# Changing a nanobody against a Shewanella PilZ domain-containing protein

The target is a PilZ domain-containing protein from Shewanella: MFTDSTPYFSVMHDFTVYLTLWPEDSPLPSESELKFMLPTGLLLISDVKALEADCLIQLRHFDDEAKSIVDYLKLQSRKIDLVLQHVIEQEQHEGEQHHGVSFGGSGIKIIGNAELEVGNQYKITLHIKEELIALLCFVKVSSNQVVDASDDASNAAESARYITELEFTQILDSDVEQLVKASLSVQQKHLKYRKLAQKAP

The starting nanobody, numbered sequentially along its chain: QVQLVESGGGLVQAGGSLRLSCTASGRTLSTYDVAWFRQAPGKEREFLATVLRSRDSTYYMDSVKGRFTISRDKGKNTVYLQMDSLKPEDTAVYYCTAADGAAGLFAYWGQGTQVTVSS

In silico complex, binder last:
């Protein structure tokens, strides 16, 4: 029996997501309300990224003769990125931690032992460290599929593993922009890695 | 299985406008993330804009933001790219594409439509 695949752009990537069940009778926050739900640490990251963009625009005034100065400033920007990655790692979050395996502009996939009921709404915080993404949004469980997680110890491994699709129901437009940009970047990295692996001695 | 067909390309003067259309057969486009890419001669294919199945959110590359508008007409099973304030550097073959969630990539591509912007 042919079944329709979920047709949204996504890339395979490991990341961390924290889920908090959102009660069925609770209204979703508006986009403006969502902006005020961001943890202080995540707001700091957003502010730093905005300042960095302004600085890069100003650097366009310099020609090739200032190349060493521009390269030094890019090094400083990279050092700040590493500090921000550490801030994301240290941030304490409410909610149950889950393992993300795929993300895109329309949703994410997670894997684990929990069977999440289709239609349930969650508030989530998602961390994609390599892309400097840490955001808060709302999702709905759109599907839940059992995968074979069998190993050697069949007697001790009676637990099933589930791949759960979570579709965004409320998310800032700027956060969707980050996710789409990151997914294109990750896709390019995957294609480059495949080409290098085929050439490796 | 989705088959995509682009239309609406042609020759236009700089500063002019065109609206590209992407239609599908076999399946409903409203359940897909749909994107537009372009490829100028001798250059790599460039992502331009997407309309996402989730909440019909849109995203645009900076090079076209403010000039191009992607939209979806669910009743006609069509995705549009409205291109305003066209420049000669917009000359390219424009492709409509839809993502395949199973593969996590843009899996379905049209054959492309030529857009030529004269100065």
């Amino acid at each position: 029996m042919f079944t329709d695949s979920t047709p949204y752009f996504s890339v395979m990537h490991d990341f961390t997501v924290y889920l908090t069940l959102w009660p069925e009778d609770s209204p979703l926050p508006s986009e403006s309300e969502l902006k005020f739900m961001l943890p202080t640490g995540l707001l700091l990251i957003s502010d730093v990224k905005a300042l960095e963009a302004d600085c890069l625009i100003q650097l366009r005034h310099f020609d090739d003769e200032a190349k060493s100065i521009v390269d030094y400033l890019k090094l400083q920007s990279r050092k700040i990125d590493l500090v921000l990655q550490h801030v994301i790692e240290q941030e304490q979050h409410e909610g149950e931690q889950h393992h993300g395996v795929s993300f895109g502009g329309s949703g994410i996939k997670i894997i684990g032992n929990a069977e999440l009921e289709v239609g349930n709404q969650y508030k989530i915080t998602l961390h994609i460290k390599e892309e400097l993404i840490a955001l808060l949004c709302f999702v709905k469980v759109s599907s839940n599929q059992v995968v074979d997680a069998s190993d050697d110890a069949s007697n001790a491994a009676e637990s099933a593993r589930y791949i759960t699709e979570l579709e965004f129901t409320q998310i800032l437009d700027s956060d969707v922009e980050q996710l789409v940009k990151a997914s294109l970047s990750v896709q390019q990295k995957h294609l480059k890695y495949r080409k290098l692996a085929q050439k490796a001695p | 299985q989705v088959q995509l067909v682009e239309s609406g390309g042609g020759l236009v003067q700089a500063g002019g406008s065109l609206r590209l259309s992407c239609t599908a057969s076999g399946r409903t486009l409203s359940t897909y993330d749909v994107a537009w890419f372009r490829q100028a001669p001798g250059k790599e294919r460039e992502f331009l804009a997407t309309v996402l199945r989730s909440r019909d959110s849109t995203y645009y590359m900076d090079s076209v933001k403010g000039r191009f508008t992607i939209s979806r007409d669910k009743g006609k099973n069509t995705v549009y790219l409205q291109m305003d304030s066209l420049k000669p550097e917009d000359t390219a073959v424009y492709y409509c594409t839809a993502a395949d969630g199973a593969a996590g990539l843009f899996a379905y591509w049209g054959q492309g439509t030529q857009v030529t912007v004269s100065s």

Every structure and every effect on binding described here is a computed prediction, not a measurement.

## G to F at position 101

How does G to F at position 101, in the binder's CDR3, affect recognition of the target? Predicted recognition looks essentially the same, so the starting design stays.

G101 only grazes target T6, Y8 and S10. The new ring rests against target G104, but the binder shifts and its F106 loses contact with target F9. The gain and the loss may cancel.

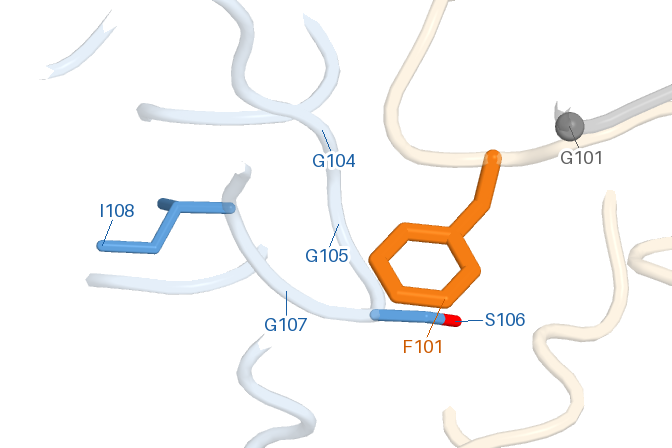
G to F at position 101 near target G104 to I108, with the old binder laid onto the new pose, the old residue gray, the new one orange and target residues blue. These views use one predicted model apiece and draw its polar contacts as dashes; the text counts only contacts that most of the models share.

## R to E at position 55

Does R to E at position 55, in CDR2, compromise binding? Yes, predicted binding is severely compromised, and the change is dropped.

R55 hydrogen bonds to target Q170 and the backbone of target I171. Glutamate reverses the charge and cannot donate such bonds. That may contribute, but the mutant cannot be placed reliably on the target, so its contacts are unknown.

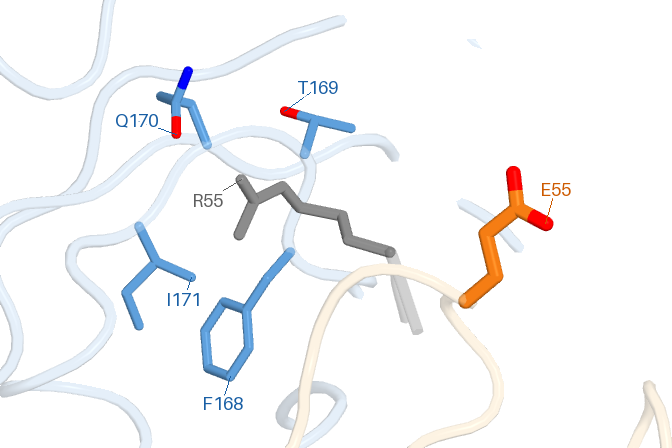
R to E at position 55, overlaid on the earlier pose beside target F168 to I171.

## R to N at position 55

Is there any binding penalty from R to N at position 55? Yes, a penalty is predicted, so asparagine is not kept.

Asparagine is polar but probably too short to reach target Q170 and I171 as arginine does. Again no dependable pose emerges. The loss is milder than with glutamate, which suggests that negative charge is an extra liability here.

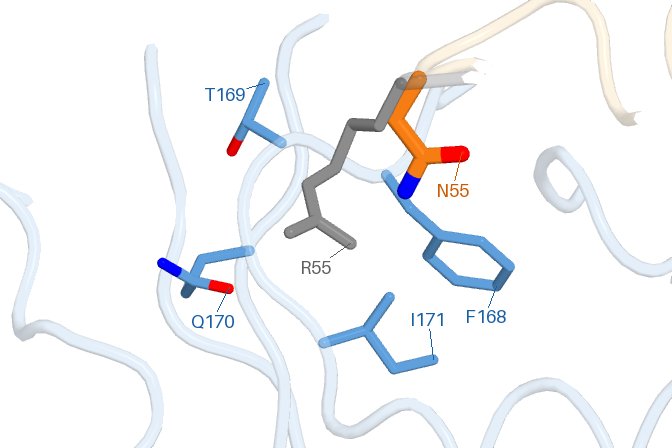
R to N at position 55, overlaid on the earlier pose beside target F168 to I171.

## G to Y at position 101

Would ordering G to Y at position 101 give a better binder? No, an equivalent one is expected, and glycine stays.

Where glycine only skims the target, tyrosine lies against target S106. As with phenylalanine, the binder moves and its F106 leaves target F9. Both rings appear to trade one contact for another.

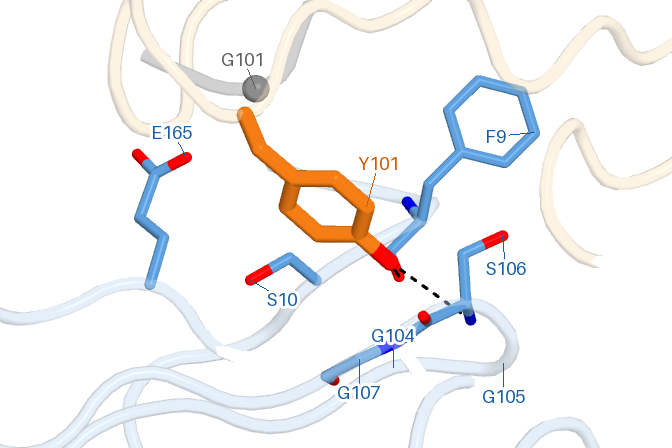
G to Y at position 101, with target F9, S10, G104 to G107 and E165.

## D to A at position 33

Is D to A at position 33, in CDR1, better, worse or a tie? It is predicted to be far worse, and is discarded.

D33 lies against target Y8 and F9 and shares a backbone hydrogen bond with target P7. Its side chain also bonds to target S106 and the F9 backbone. Alanine cannot make those side-chain bonds, which plausibly explains why the mutant has no well-defined placement.

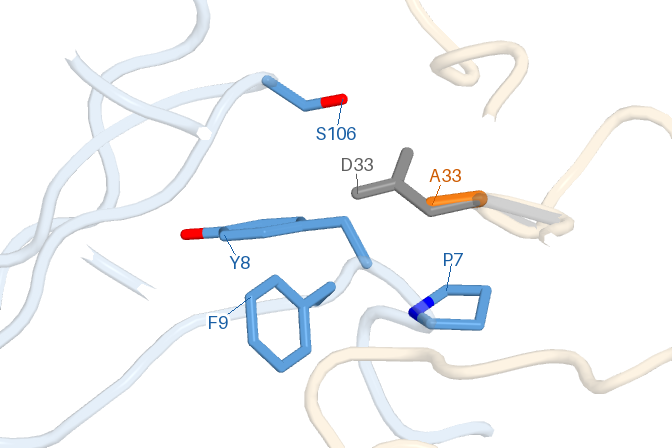
D to A at position 33, overlaid on the earlier pose beside target P7, Y8, F9 and S106.

## Y to M at position 32

What does Y to M at position 32, in CDR1, do to recognition? Modelled recognition is about the same, so tyrosine remains.

Y32 leans on target P7, whereas methionine finds no lasting partner. The binder shifts, its A103 meeting target K109 while its F106 parts from target F9. Either the tyrosine contact matters little or the new contact compensates.

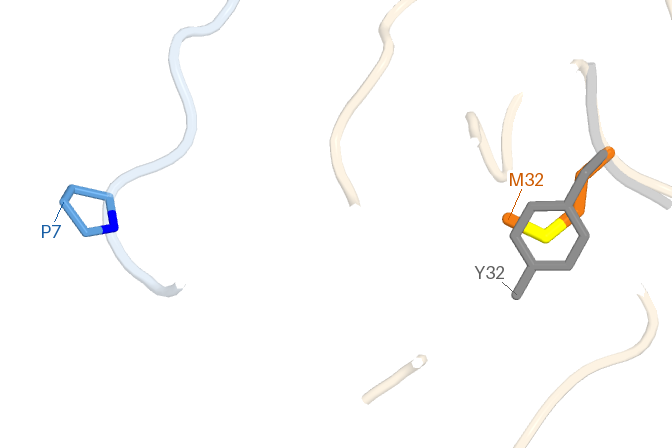
Y to M at position 32, beside target P7.

## R to L at position 55

Does R to L at position 55 compromise binding? It doesn't; it strengthens predicted binding, and this mutant becomes the best design so far.

Leucine gives up arginine's hydrogen bonds to target Q170 and I171 and settles against T169 on a target strand. Threonine has a methyl group that a nonpolar side chain can cover. Hydrophobic contact may therefore matter most here: arginine's long carbon stem could supply some, while glutamate and asparagine offer little.

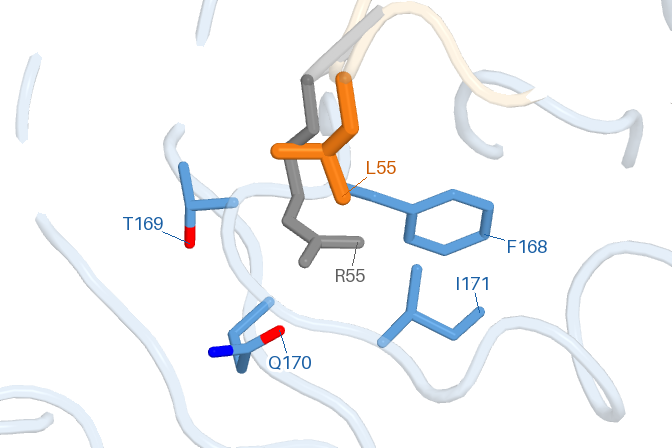
R to L at position 55, with target F168, T169, Q170 and I171.

## T to I at position 50

With L55 in place, is there any penalty from T to I at position 50, in CDR2? None; it is a predicted bonus, and the best design so far now carries I50 and L55.

Both side chains only brush V180 on the target's helix, so direct contact does not explain the gain. The pose adjusts, however, bringing binder L52 against target V180 and restoring the contacts of binder R53 with target P7 and binder A99 with target F9. The larger, nonpolar isoleucine may help by seating other residues better.

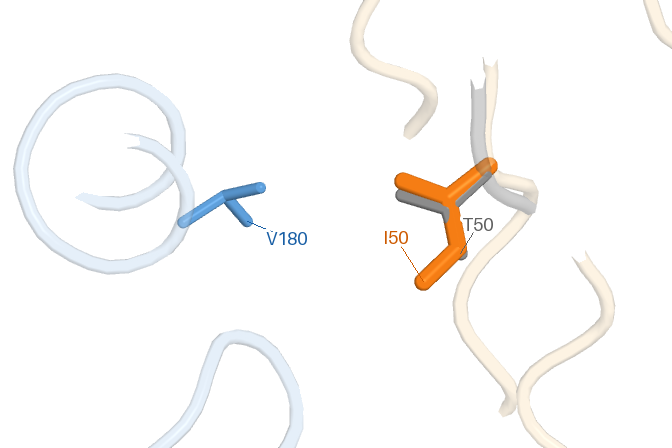
T to I at position 50, near target V180.

## R to H at position 53

Would ordering R to H at position 53, in CDR2, improve on the best design so far? No, a worse binder is expected, so arginine stays.

R53 forms a salt bridge with target E167 and lies along target P7 and Y8. Histidine keeps the Y8 contact and a backbone hydrogen bond to target S106, but loses P7 and offers E167 only a hydrogen bond. Arginine's charge and reach both seem useful.

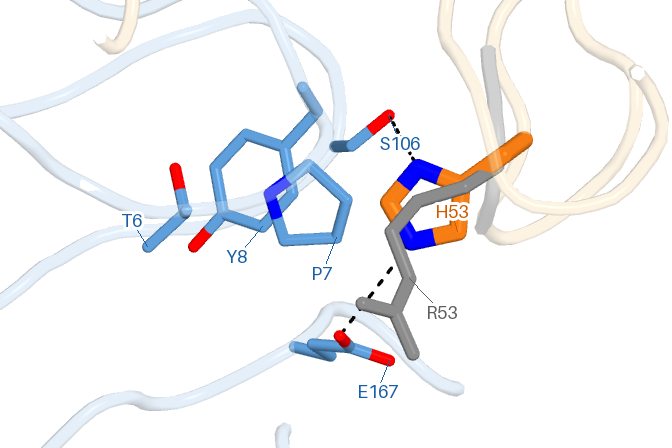
R to H at position 53, with target T6, P7, Y8, S106 and E167.

## L to S at position 52

Better, worse or a tie for L to S at position 52, in CDR2? Far worse, by prediction, and the change is dropped.

L52 touches both G105 in a target loop and V180 in the target helix. Serine loses both, only grazing target S106, and the binder shifts. A small polar group probably cannot fill the space between loop and helix.

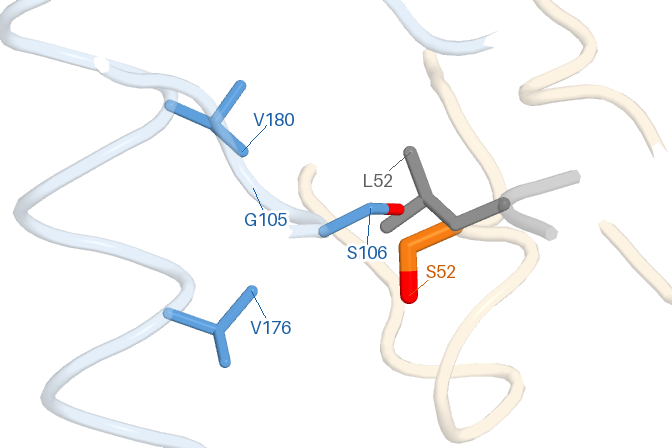
L to S at position 52, with target G105, S106, V176 and V180.

## F to L at position 106

How does recognition respond to F to L at position 106, in the binder's CDR3? Computed recognition suffers greatly, so phenylalanine is retained.

Leucine touches target F9, as phenylalanine does, but the pose changes. Binder A102 gains hydrogen bonds to target G107 and E165 and a contact with target E167. Meanwhile binder D33 loses its hold on target Y8 and the F9 backbone, and binder R53 leaves target P7. An aromatic ring here may support the arrangement that these contacts need.

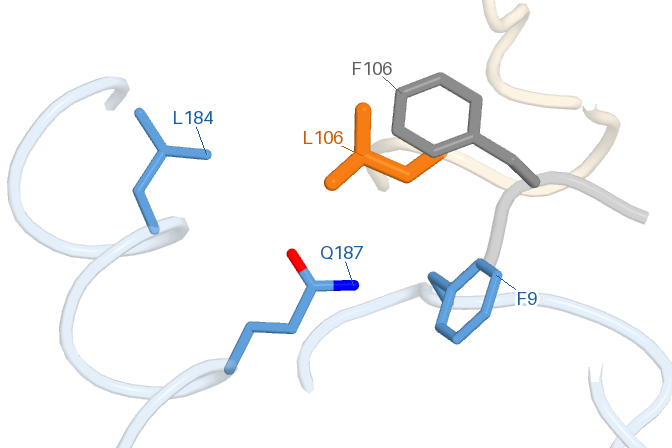
F to L at position 106, with target F9, L184 and Q187.

## L to Q at position 52

Does L to Q at position 52 compromise binding? Yes, predicted binding falls sharply, and leucine stays.

Glutamine keeps the contact with target G105 and adds hydrogen bonds to target S106, but loses target V180. Binder D33 also gains contact with target F9, and binder S54 bonds to the backbone of target F168. These additions do not rescue it. Together with serine, this suggests that position 52 needs nonpolar bulk against V180.

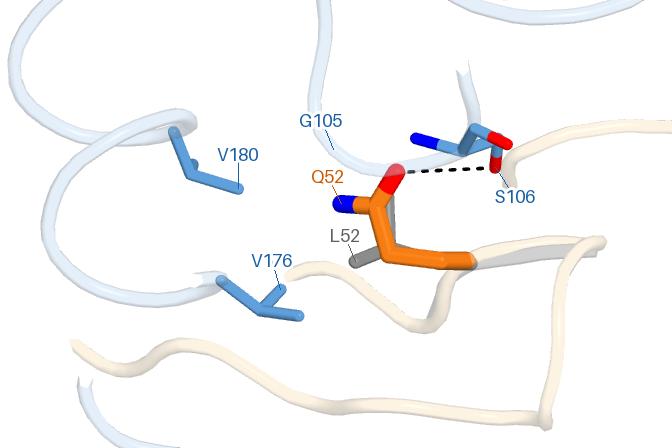
L to Q at position 52, with target G105, S106, V176 and V180.

## F to W at position 106

Any binding penalty from F to W at position 106? None is predicted, and no bonus either, so the best design so far stands.

Tryptophan meets target F9 just as phenylalanine does. Set beside the leucine result, this suggests that a broad aromatic face matters, while further size adds nothing.

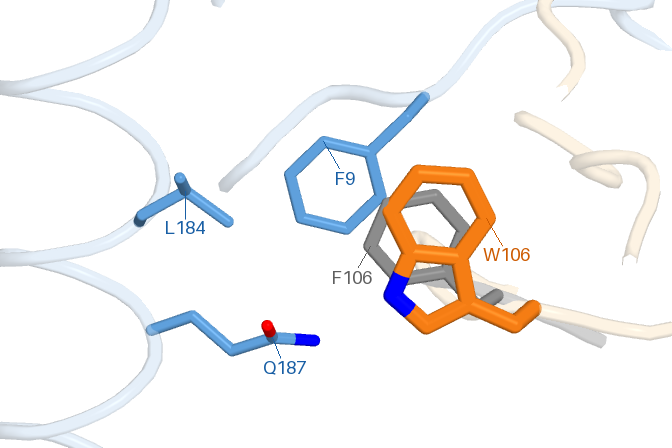
F to W at position 106, with target F9, L184 and Q187.

## D to E at position 33

Would ordering D to E at position 33 give a better binder? No, a much worse one is expected, and aspartate remains.

Glutamate keeps aspartate's contacts with target P7, Y8, F9 and S106, so these do not explain the drop. Elsewhere binder S54 gains a bond to the backbone of target F168, but binder R53 loses target P7 and binder Y59 loses target L184. Fitting the extra carbon may strain the interface. With alanine also disfavored, both chemistry and length appear to count.

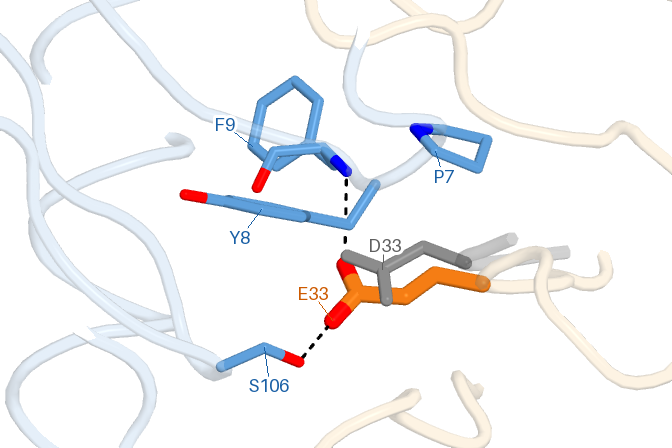
D to E at position 33, with target P7, Y8, F9 and S106.

## G to A at position 104

Is G to A at position 104, in the binder's CDR3, better, worse or a tie? The prediction is worse, so glycine is kept.

Binder G104 lightly touches target F9, S10 and V11, while alanine makes a backbone hydrogen bond to target Q187. The contacts give no clear reason for the loss. Perhaps the loop needs glycine's flexibility or small size.

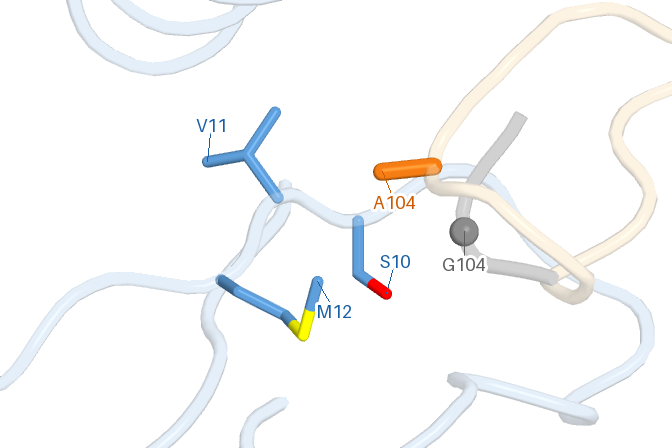
G to A at position 104, with target S10, V11 and M12.

## What this target wants from a binder

The best design overall combines T to I at position 50 with R to L at position 55. It is predicted to bind far better than the start, with moderate confidence in its modelled interface.

Its sequence is: QVQLVESGGGLVQAGGSLRLSCTASGRTLSTYDVAWFRQAPGKEREFLAIVLRSLDSTYYMDSVKGRFTISRDKGKNTVYLQMDSLKPEDTAVYYCTAADGAAGLFAYWGQGTQVTVSS

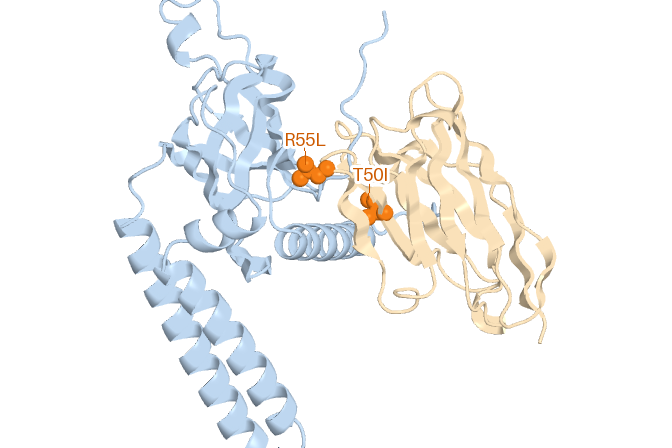
The final complex, with the target pale blue, the binder pale orange and the changed side chains, I50 and L55, as orange spheres.

The predictions favor a binder that holds the target's loop at P7 to F9. They prefer aspartate at binder position 33, bonding to that loop and to target S106; arginine at 53, reaching target P7 and E167; and phenylalanine or tryptophan at 106, against target F9.

They also favor nonpolar side chains in CDR2: leucine at 52 against target G105 and V180, leucine at 55 against target T169 and Q170, and isoleucine at 50, which seems to act indirectly. Binder F47, S57 and Y59 line the target's helix, though no mutant tests them.

The changes to avoid, by these predictions, are alanine or glutamate at binder position 33, serine or glutamine at 52, histidine at 53, glutamate or asparagine at 55, alanine at 104 and leucine at 106. Methionine at 32 and aromatic rings at 101 bring no predicted gain. At positions 52 and 55, nonpolar fit appears to be worth more than extra hydrogen bonds.